Mutating a minibinder against a bacterial UPF0102 protein

The target is the bacterial UPF0102 protein SAMN02910414_00656.

Target sequence: MKYNINKRNNKYNKRKVGQEREKQAAVFLEKNGYHIITFNYRNRIGEIDIIARDKESIVFVEVKYRSSARYGWPEEAVDYKKQKNIIAVANYFIMSNNLVDVPMRFDVVSILNNKIEHIQNAFGV

Starting binder sequence: MEVKFEEIDEGDYMVEAVVSENEVLQIWLLKLPENKKPVYKVQVIRFKGKGELKMLGLPVKLEIKAEKIFEFPDGEEAKKAALEELKSL

Structure prediction before any mutation:
């Protein structure tokens, strides 16, 4: 299944904008040496926009699109409830794939007018 | 001292133990799908950082690693095992 844009029956225009932003983030990550594992990883708990690998680490990425210049970390950061959900979804991925002793990281890619900010280790406890 | 799991979603739990000022352990209990009936996994995750682990929104170096994963056919067994892992800290 997909985030905003990759689905079977209802994905057409509803998800097109989200897919473009996630593709944009993925291109950025690949240019910076990351290997994209999957997009829109979804399970019963929630969804992670991008799962990637940076050397030995599995990186779980939340993509945020800003439509205005007014934003601030942490005012526009991933709130605590969403952080807990993202961590739970990530753990589901790790457990489903039996990944043990693998470092992991939670990043945010923020996009404003095609400018990309990559915030590594954006949350985790 | 009583330890309480935080419910994340129906049947999914997490409990957290502060090991030191720059190290936290989380024990997760997650219900996963299966062919015949769900399985329950208990995962021990270690968060290590330099300095301020609780500074969200600042670029702090964190090392996060899933150390152990146990599998159980029964949710109560999984919860019990998670509590035993916590006590072994």
């Amino acid at each position: 299944m997909k985030y905003n844009i990759n689905k079977r029956n209802n994905k057409y225009n509803k998800r097109k904008v989200g897919q473009e932003r996630e593709k944009q983030a993925a291109v950025f990550l690949e240019k910076n040496g990351y290997h994209i594992i999957t997009f829109n990883y979804r399970n019963r708990i929630g969804e992670i926009d991008i799962i990637a690998r940076d050397k030995e680490s599995i990186v779980f990425v939340e993509v945020k699109y800003r439509s205005s210049a007014r934003y601030g970390w942490p005012e526009e950061a991933v709130d605590y409830k969403k952080q807990k959900n993202i961590i739970a979804v990530a753990n589901y991925f790790i457990m489903s794939n039996n990944l043990v002793d693998v470092p992991m990281r939670f990043d945010v890619v923020s996009i404003l007018n095609n400018k990309i900010e990559h915030i590594q280790n954006a949350f985790g406890v | 001292m009583e330890v309480k799991f935080e419910e994340i979603d129906e049947g999914d739990y997490m409990v957290e133990a502060v090991v030191s000022e720059n190290e936290v352990l989380q024990i997760w209990l997650l219900k996963l799908p299966e062919n015949k009936k769900p399985v329950y996994k208990v995962q021990v995750i270690r968060f290590k950082g330099k300095g301020e682990l609780k500074m969200l929104g600042l670029p702090v170096k964190l090392e996060i690693k899933a150390e152990k994963i146990f599998e159980f056919p029964d949710g109560e067994e999984a919860k019990k095992a998670a509590l035993e892992e916590l006590k072994s800290l």

None of these binders has been made or assayed, so every structure and binding effect is a prediction.

1. Problem: The starting design is the current lead, and it has no reliable placement on the target, so its contacts are unknown. Proline in place of binder Ile64, in strand 5: keep or toss? Solution: Toss; predicted binding worsens. Proline lacks the backbone NH that strands use for pairing, which may be the cost.

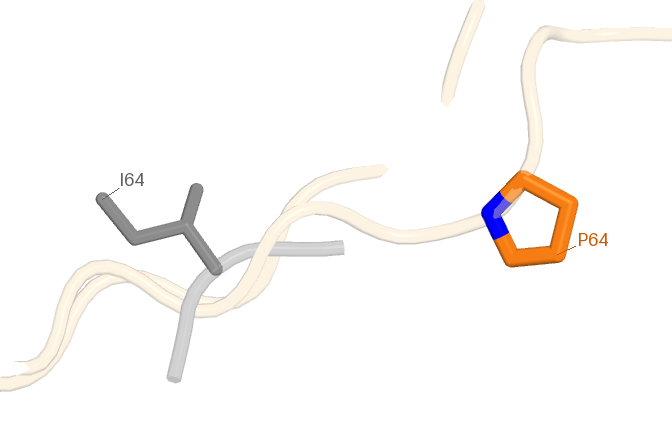
Proline in place of Ile64, with the old binder overlaid on the new pose, the old side chain gray and the new orange; target residues, otherwise blue, are too distant to appear. Here and below, any dashes link polar atoms that lie close in one sampled model; the text follows the consensus of the predictions, so the two can differ.

2. Problem: Would tryptophan in place of Phe47, in strand 4, leave the binder holding the target any differently from the current lead? Solution: Yes, more weakly, by prediction. The larger ring may fit poorly, but neither design docks dependably enough to tell.

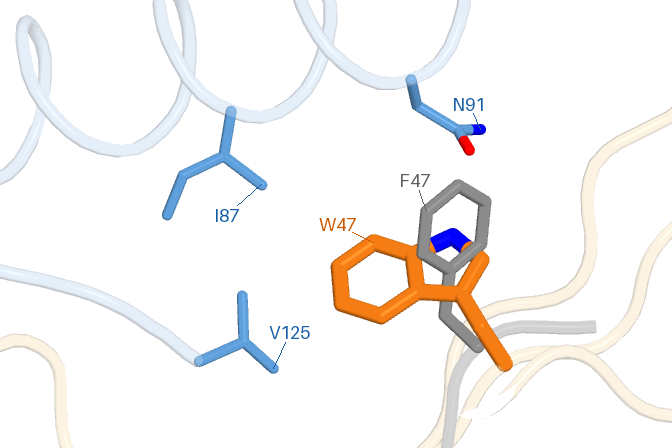
Tryptophan in place of Phe47, old binder overlaid, near target Ile87, Asn91 and Val125.

3. Problem: Does arginine in place of binder Ala66, in strand 5, tighten or loosen the modelled complex? Solution: It loosens it. Placement stays uncertain, though a long, charged side chain may be hard to accommodate where a methyl group sat.

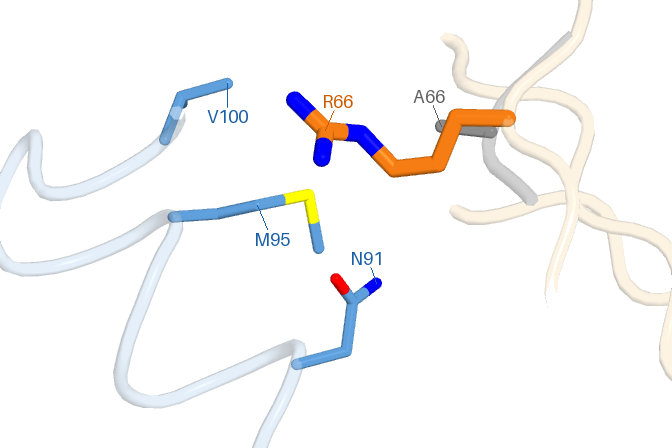
Arginine in place of Ala66, old binder overlaid, near target Asn91, Met95 and Val100.

4. Problem: Would a candidate with histidine in place of Trp28, in strand 3, bind less well than the current lead? Solution: Yes, it is predicted to bind less well. No contacts can be trusted, so the loss of nonpolar surface is only a possible cause.

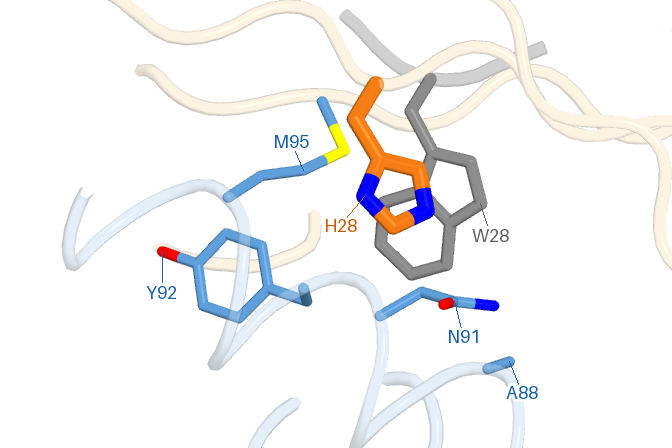
Histidine in place of Trp28, old binder overlaid, near target Ala88, Asn91, Tyr92 and Met95.

5. Problem: Threonine in place of binder Ile69, in strand 5: keep or toss? Solution: Toss; computed binding worsens. Threonine keeps the branched shape but is smaller and more polar, and without a settled pose it is unclear which difference matters.

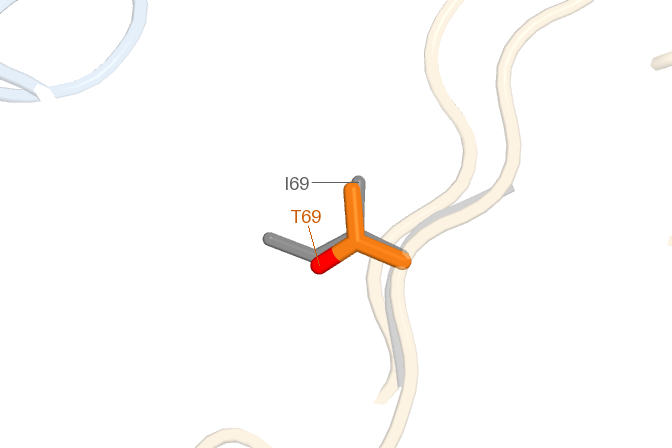
Threonine in place of Ile69, old binder overlaid, with no target residue near enough to draw.

6. Problem: Would phenylalanine in place of Gly57, in a binder loop, change binding relative to the current lead? Solution: Yes, predicted binding is weaker. The docking remains unresolved; perhaps the loop needs glycine's backbone freedom.

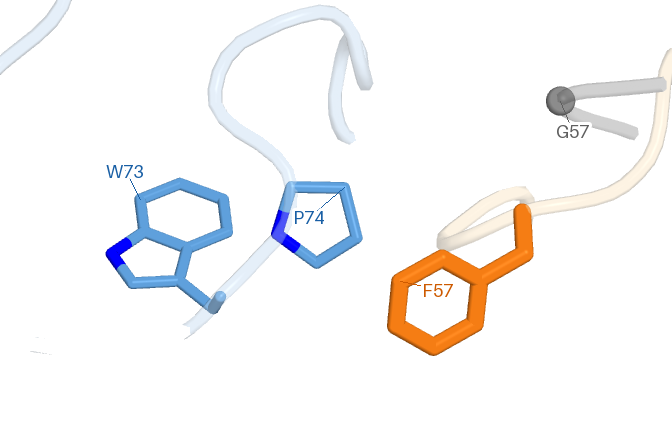
Phenylalanine in place of Gly57, near target Trp73 and Pro74.

7. Problem: In the model, does phenylalanine in place of binder Val42, in strand 4, tighten or loosen the complex? Solution: It loosens the modelled complex. The ring might crowd the binder's own fold, but there is no dependable interface to inspect.

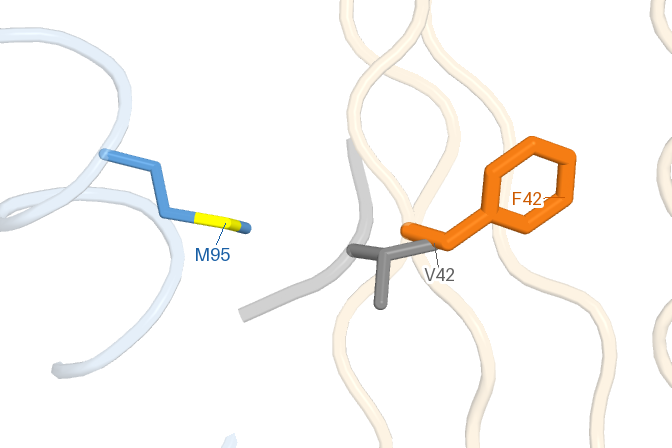
Phenylalanine in place of Val42, near target Met95.

8. Problem: Would a candidate with phenylalanine in place of Lys65, in strand 5, bind less well than the current lead? Solution: Yes, weaker binding is expected. The mutation trades a positive charge for an aromatic ring, and the binder still finds no definite site.

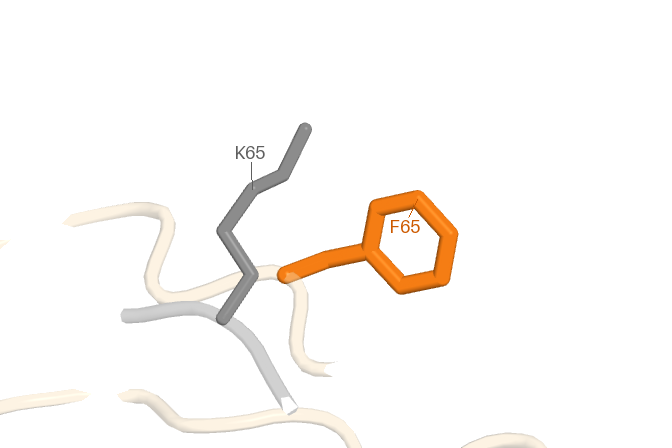
Phenylalanine in place of Lys65, old binder overlaid, with no target residue in drawing range.

9. Problem: Tyrosine in place of binder Ile69: keep or toss? Solution: Toss; modelled binding worsens, again without a trustworthy pose. Since threonine also loses ground, this position may prefer a purely aliphatic side chain.

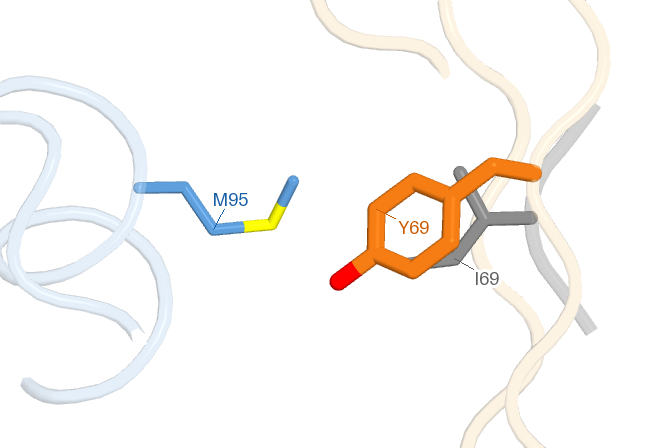
Tyrosine in place of Ile69, old binder overlaid, near target Met95.

10. Problem: Would leucine in place of binder Lys65 make binding any different from the current lead's? Solution: Yes, it is predicted to be weaker. Contacts remain unknown, but both nonpolar replacements fare worse, suggesting that lysine's charge is useful.

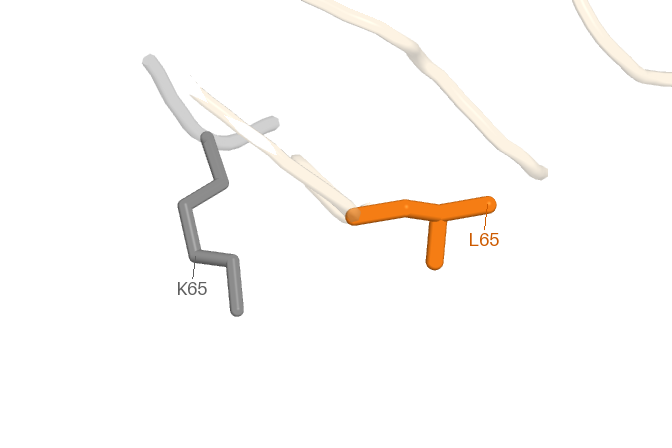
Leucine in place of Lys65, old binder overlaid, with no target residue close enough to show.

11. Problem: Does phenylalanine in place of binder Asp12, in strand 2, tighten or loosen the modelled complex? Solution: It tightens it greatly in the prediction, and this candidate becomes the current lead. The binder now has a well-defined position, with Phe12 resting against Ile45 in a target loop and Ala88, Asn91 and Tyr92 on a target helix. This largely nonpolar patch probably welcomes an aromatic ring, whereas aspartate would pay heavily to shed its water there.

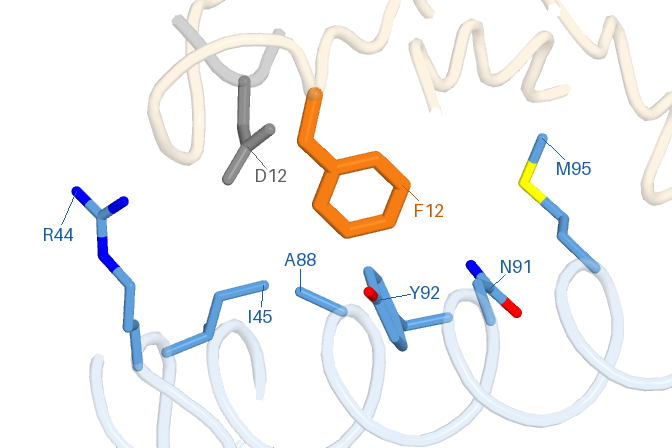
Phenylalanine in place of Asp12, near target Arg44, Ile45, Ala88, Asn91, Tyr92 and Met95.

12. Problem: Binder Leu62, in strand 5, only grazes target Asn121, Phe123 and Gly124. Would a candidate with valine in place of Leu62 bind less well than the current lead? Solution: Yes, less well, by prediction. Val62 brushes only Asn121, and binder Ala66 loses its packing against target Met104. Leucine's extra reach may help keep this strand seated.

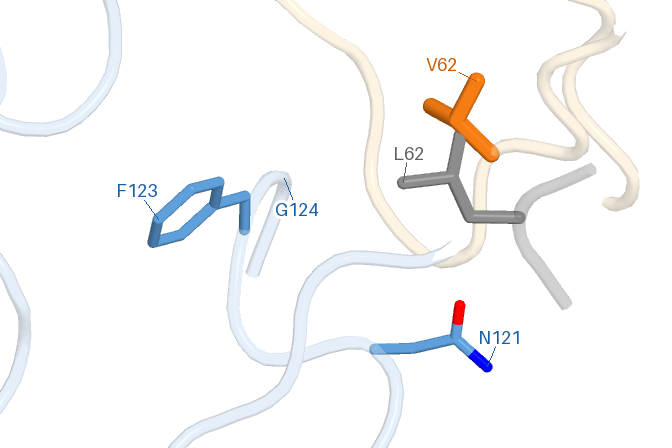
Valine in place of Leu62, near target Asn121, Phe123 and Gly124.

13. Problem: Binder Trp28 lies against Ala88, Asn91 and Met95 on the target helix. Phenylalanine in place of Trp28: keep or toss? Solution: Toss; predicted binding worsens sharply. Phe28 meets the same residues, but the binder shifts. Its Phe47 and Leu56 pick up target Ile87 and Tyr80, while its Val24 and Ala66 lose target Val125 and Met104, and its Glu6 loses a salt bridge to target Lys84. Taken with the histidine result, this suggests that tryptophan's broad double ring helps set the binder's position.

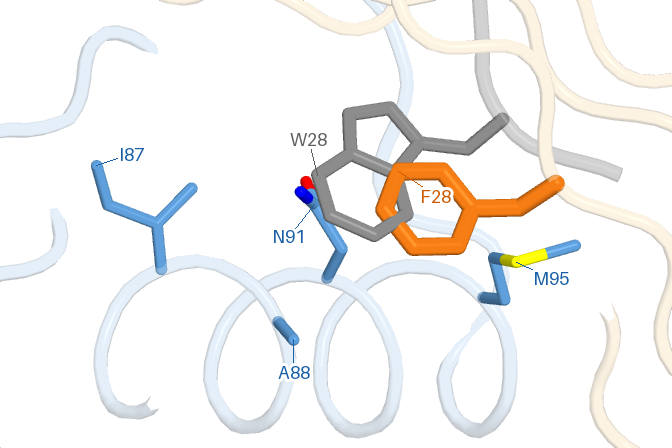
Phenylalanine in place of Trp28, near target Ile87, Ala88, Asn91 and Met95.

14. Problem: Binder Ala66 makes backbone-to-backbone hydrogen bonds with target Asp101 and Val102 and nestles against target Met104. Would histidine in place of Ala66 change binding relative to the current lead? Solution: Yes, computed binding is far weaker. The binder can no longer be placed reliably. With the backbones so close, there is probably little room for a large side chain, which also fits the arginine result.

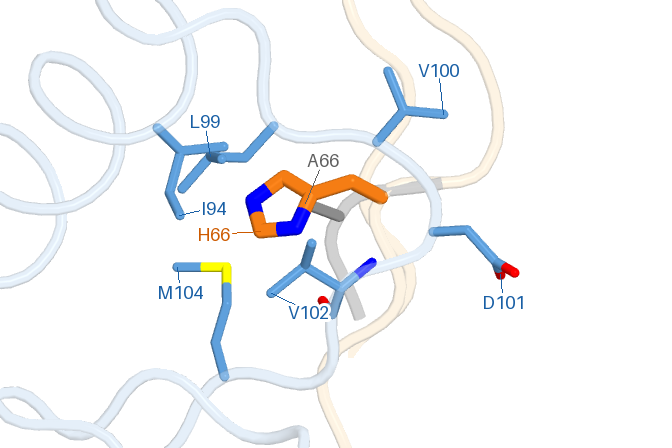
Histidine in place of Ala66, overlaid on the earlier design's pose, near target Ile94, Leu99, Val100, Asp101, Val102 and Met104.

15. Problem: Binder Gln43, in strand 4, touches target Met95. Does methionine in place of Gln43 tighten or loosen the modelled complex? Solution: It tightens it in the model, and the candidate, carrying Phe12 and Met43, becomes the current lead. Met43 spreads across target Asn91, Ile94 and Met95, while binder Lys65 and Ile69 gain packing against target Val102 and Ile94, respectively. A flexible, nonpolar chain likely suits this helix face better than an amide. That apparently outweighs the losses: binder Glu6's salt bridge to target Lys84, Phe12's contact with target Asn91, and Ala66's backbone bond to target Val102.

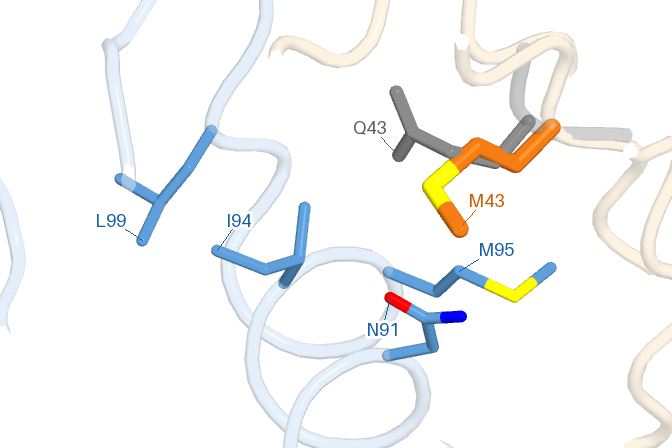
Methionine in place of Gln43, near target Asn91, Ile94, Met95 and Leu99.

16. Problem: Binder Glu67, in strand 5, makes only glancing contact with target Val100. Would a candidate with lysine in place of Glu67 bind less well than the current lead? Solution: Yes, it is expected to bind less well. Lys67 skims target Val100 and Asp101 without forming a salt bridge, and binder Leu62 loses its packing against target Gly124. These small changes do not clearly explain the result.

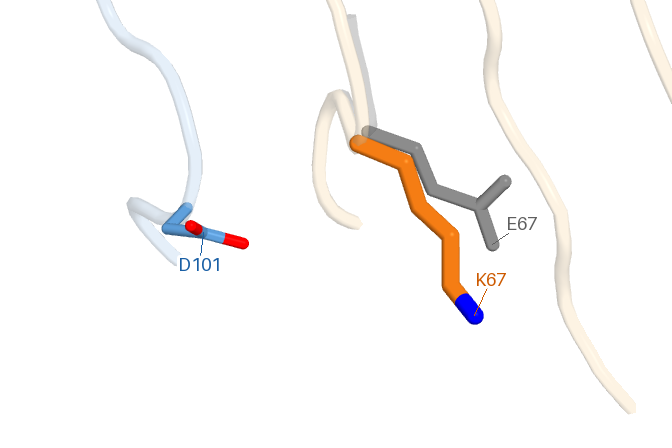
Lysine in place of Glu67, near target Asp101.

17. Problem: Binder Ile69 fits against target Ile94, Asn98 and Val100. Valine in place of Ile69: keep or toss? Solution: Toss; predicted binding is much worse. Val69 retains only Val100, and binder Lys65 loses target Val102. Binder Glu6 regains its salt bridge to target Lys84 and binder Ile45 reaches target Asn91, but these do not compensate. With threonine and tyrosine also worse in the starting design, the site appears to favor isoleucine's particular length and nonpolar shape.

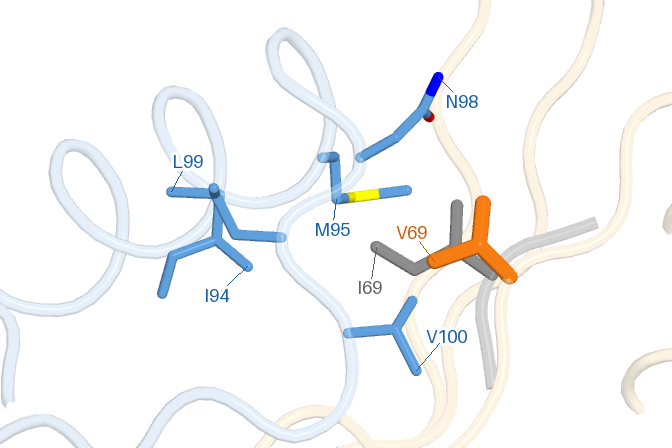
Valine in place of Ile69, near target Ile94, Met95, Asn98, Leu99 and Val100.

18. Problem: Binder Leu29, in strand 3, scarcely reaches target Met95. Would aspartate in place of Leu29 make binding any different from the current lead's? Solution: Yes, modelled binding is far weaker. Asp29 keeps that faint contact, while binder Lys65 loses its salt bridge to target Asp101 and binder Glu6 regains its own to target Lys84. Side chains alternate sides along a strand, and both neighbors face the target, so Leu29 probably points into the binder's core, where a charge would be destabilizing.

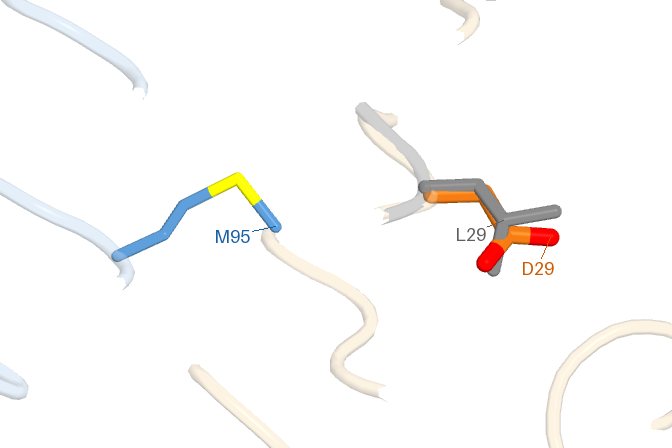
Aspartate in place of Leu29, near target Met95.

19. Problem: Binder Leu30, in strand 3, presses against target Tyr92 and Met95. Does tyrosine in place of Leu30 tighten or loosen the modelled complex? Solution: It loosens the modelled complex greatly. Tyr30 keeps the same partners, but the binder moves and its Trp28 loses target Met95. The bulkier ring may push the sheet out of its fit against the helix.

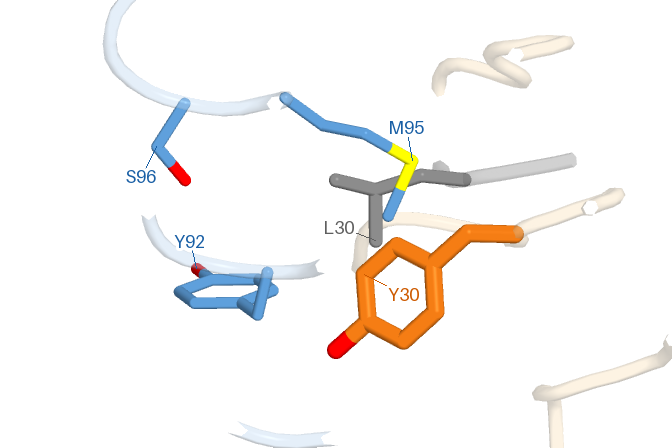
Tyrosine in place of Leu30, near target Tyr92, Met95 and Ser96.

The best design overall carries phenylalanine in place of Asp12 and methionine in place of Gln43. It is predicted to bind far better than the starting design, with a confidently modelled interface.

Final binder sequence: MEVKFEEIDEGFYMVEAVVSENEVLQIWLLKLPENKKPVYKVMVIRFKGKGELKMLGLPVKLEIKAEKIFEFPDGEEAKKAALEELKSL

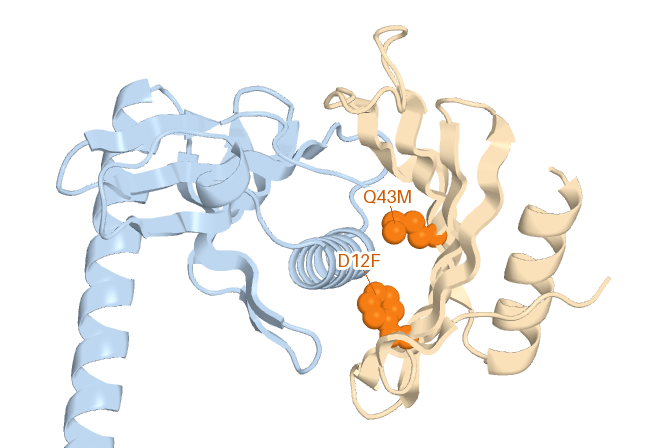
The whole final complex, with the target pale blue, the binder pale orange, and the mutated side chains, Phe12 and Met43, as orange spheres.

The predictions favor a binder that lays a nonpolar sheet face over the target helix from Ala88 to Met95. That means an aromatic ring at binder position 12 between target Ile45 and Tyr92, tryptophan at 28, leucine at 30 and methionine at 43, with isoleucine at 69 reaching target Ile94 and Val100.

They also favor close backbone pairing along strand 5, where binder Ile64 hydrogen-bonds to target Met104 and a small residue, Ala66, to target Asp101. Polar contacts complete the modelled interface: binder Lys65 forms a salt bridge with target Asp101 and binder Asp9 with target Arg44, while binder Lys41 hydrogen-bonds to target Asn98 and the Met95 backbone. No candidate probes Asp9 or Lys41.

In the binder, the predictions argue against smaller side chains at 28, 62 or 69, bulkier ones at 30 or 66, proline at 64, nonpolar replacements for Lys65, lysine at 67, and a negative charge at the probably buried position 29.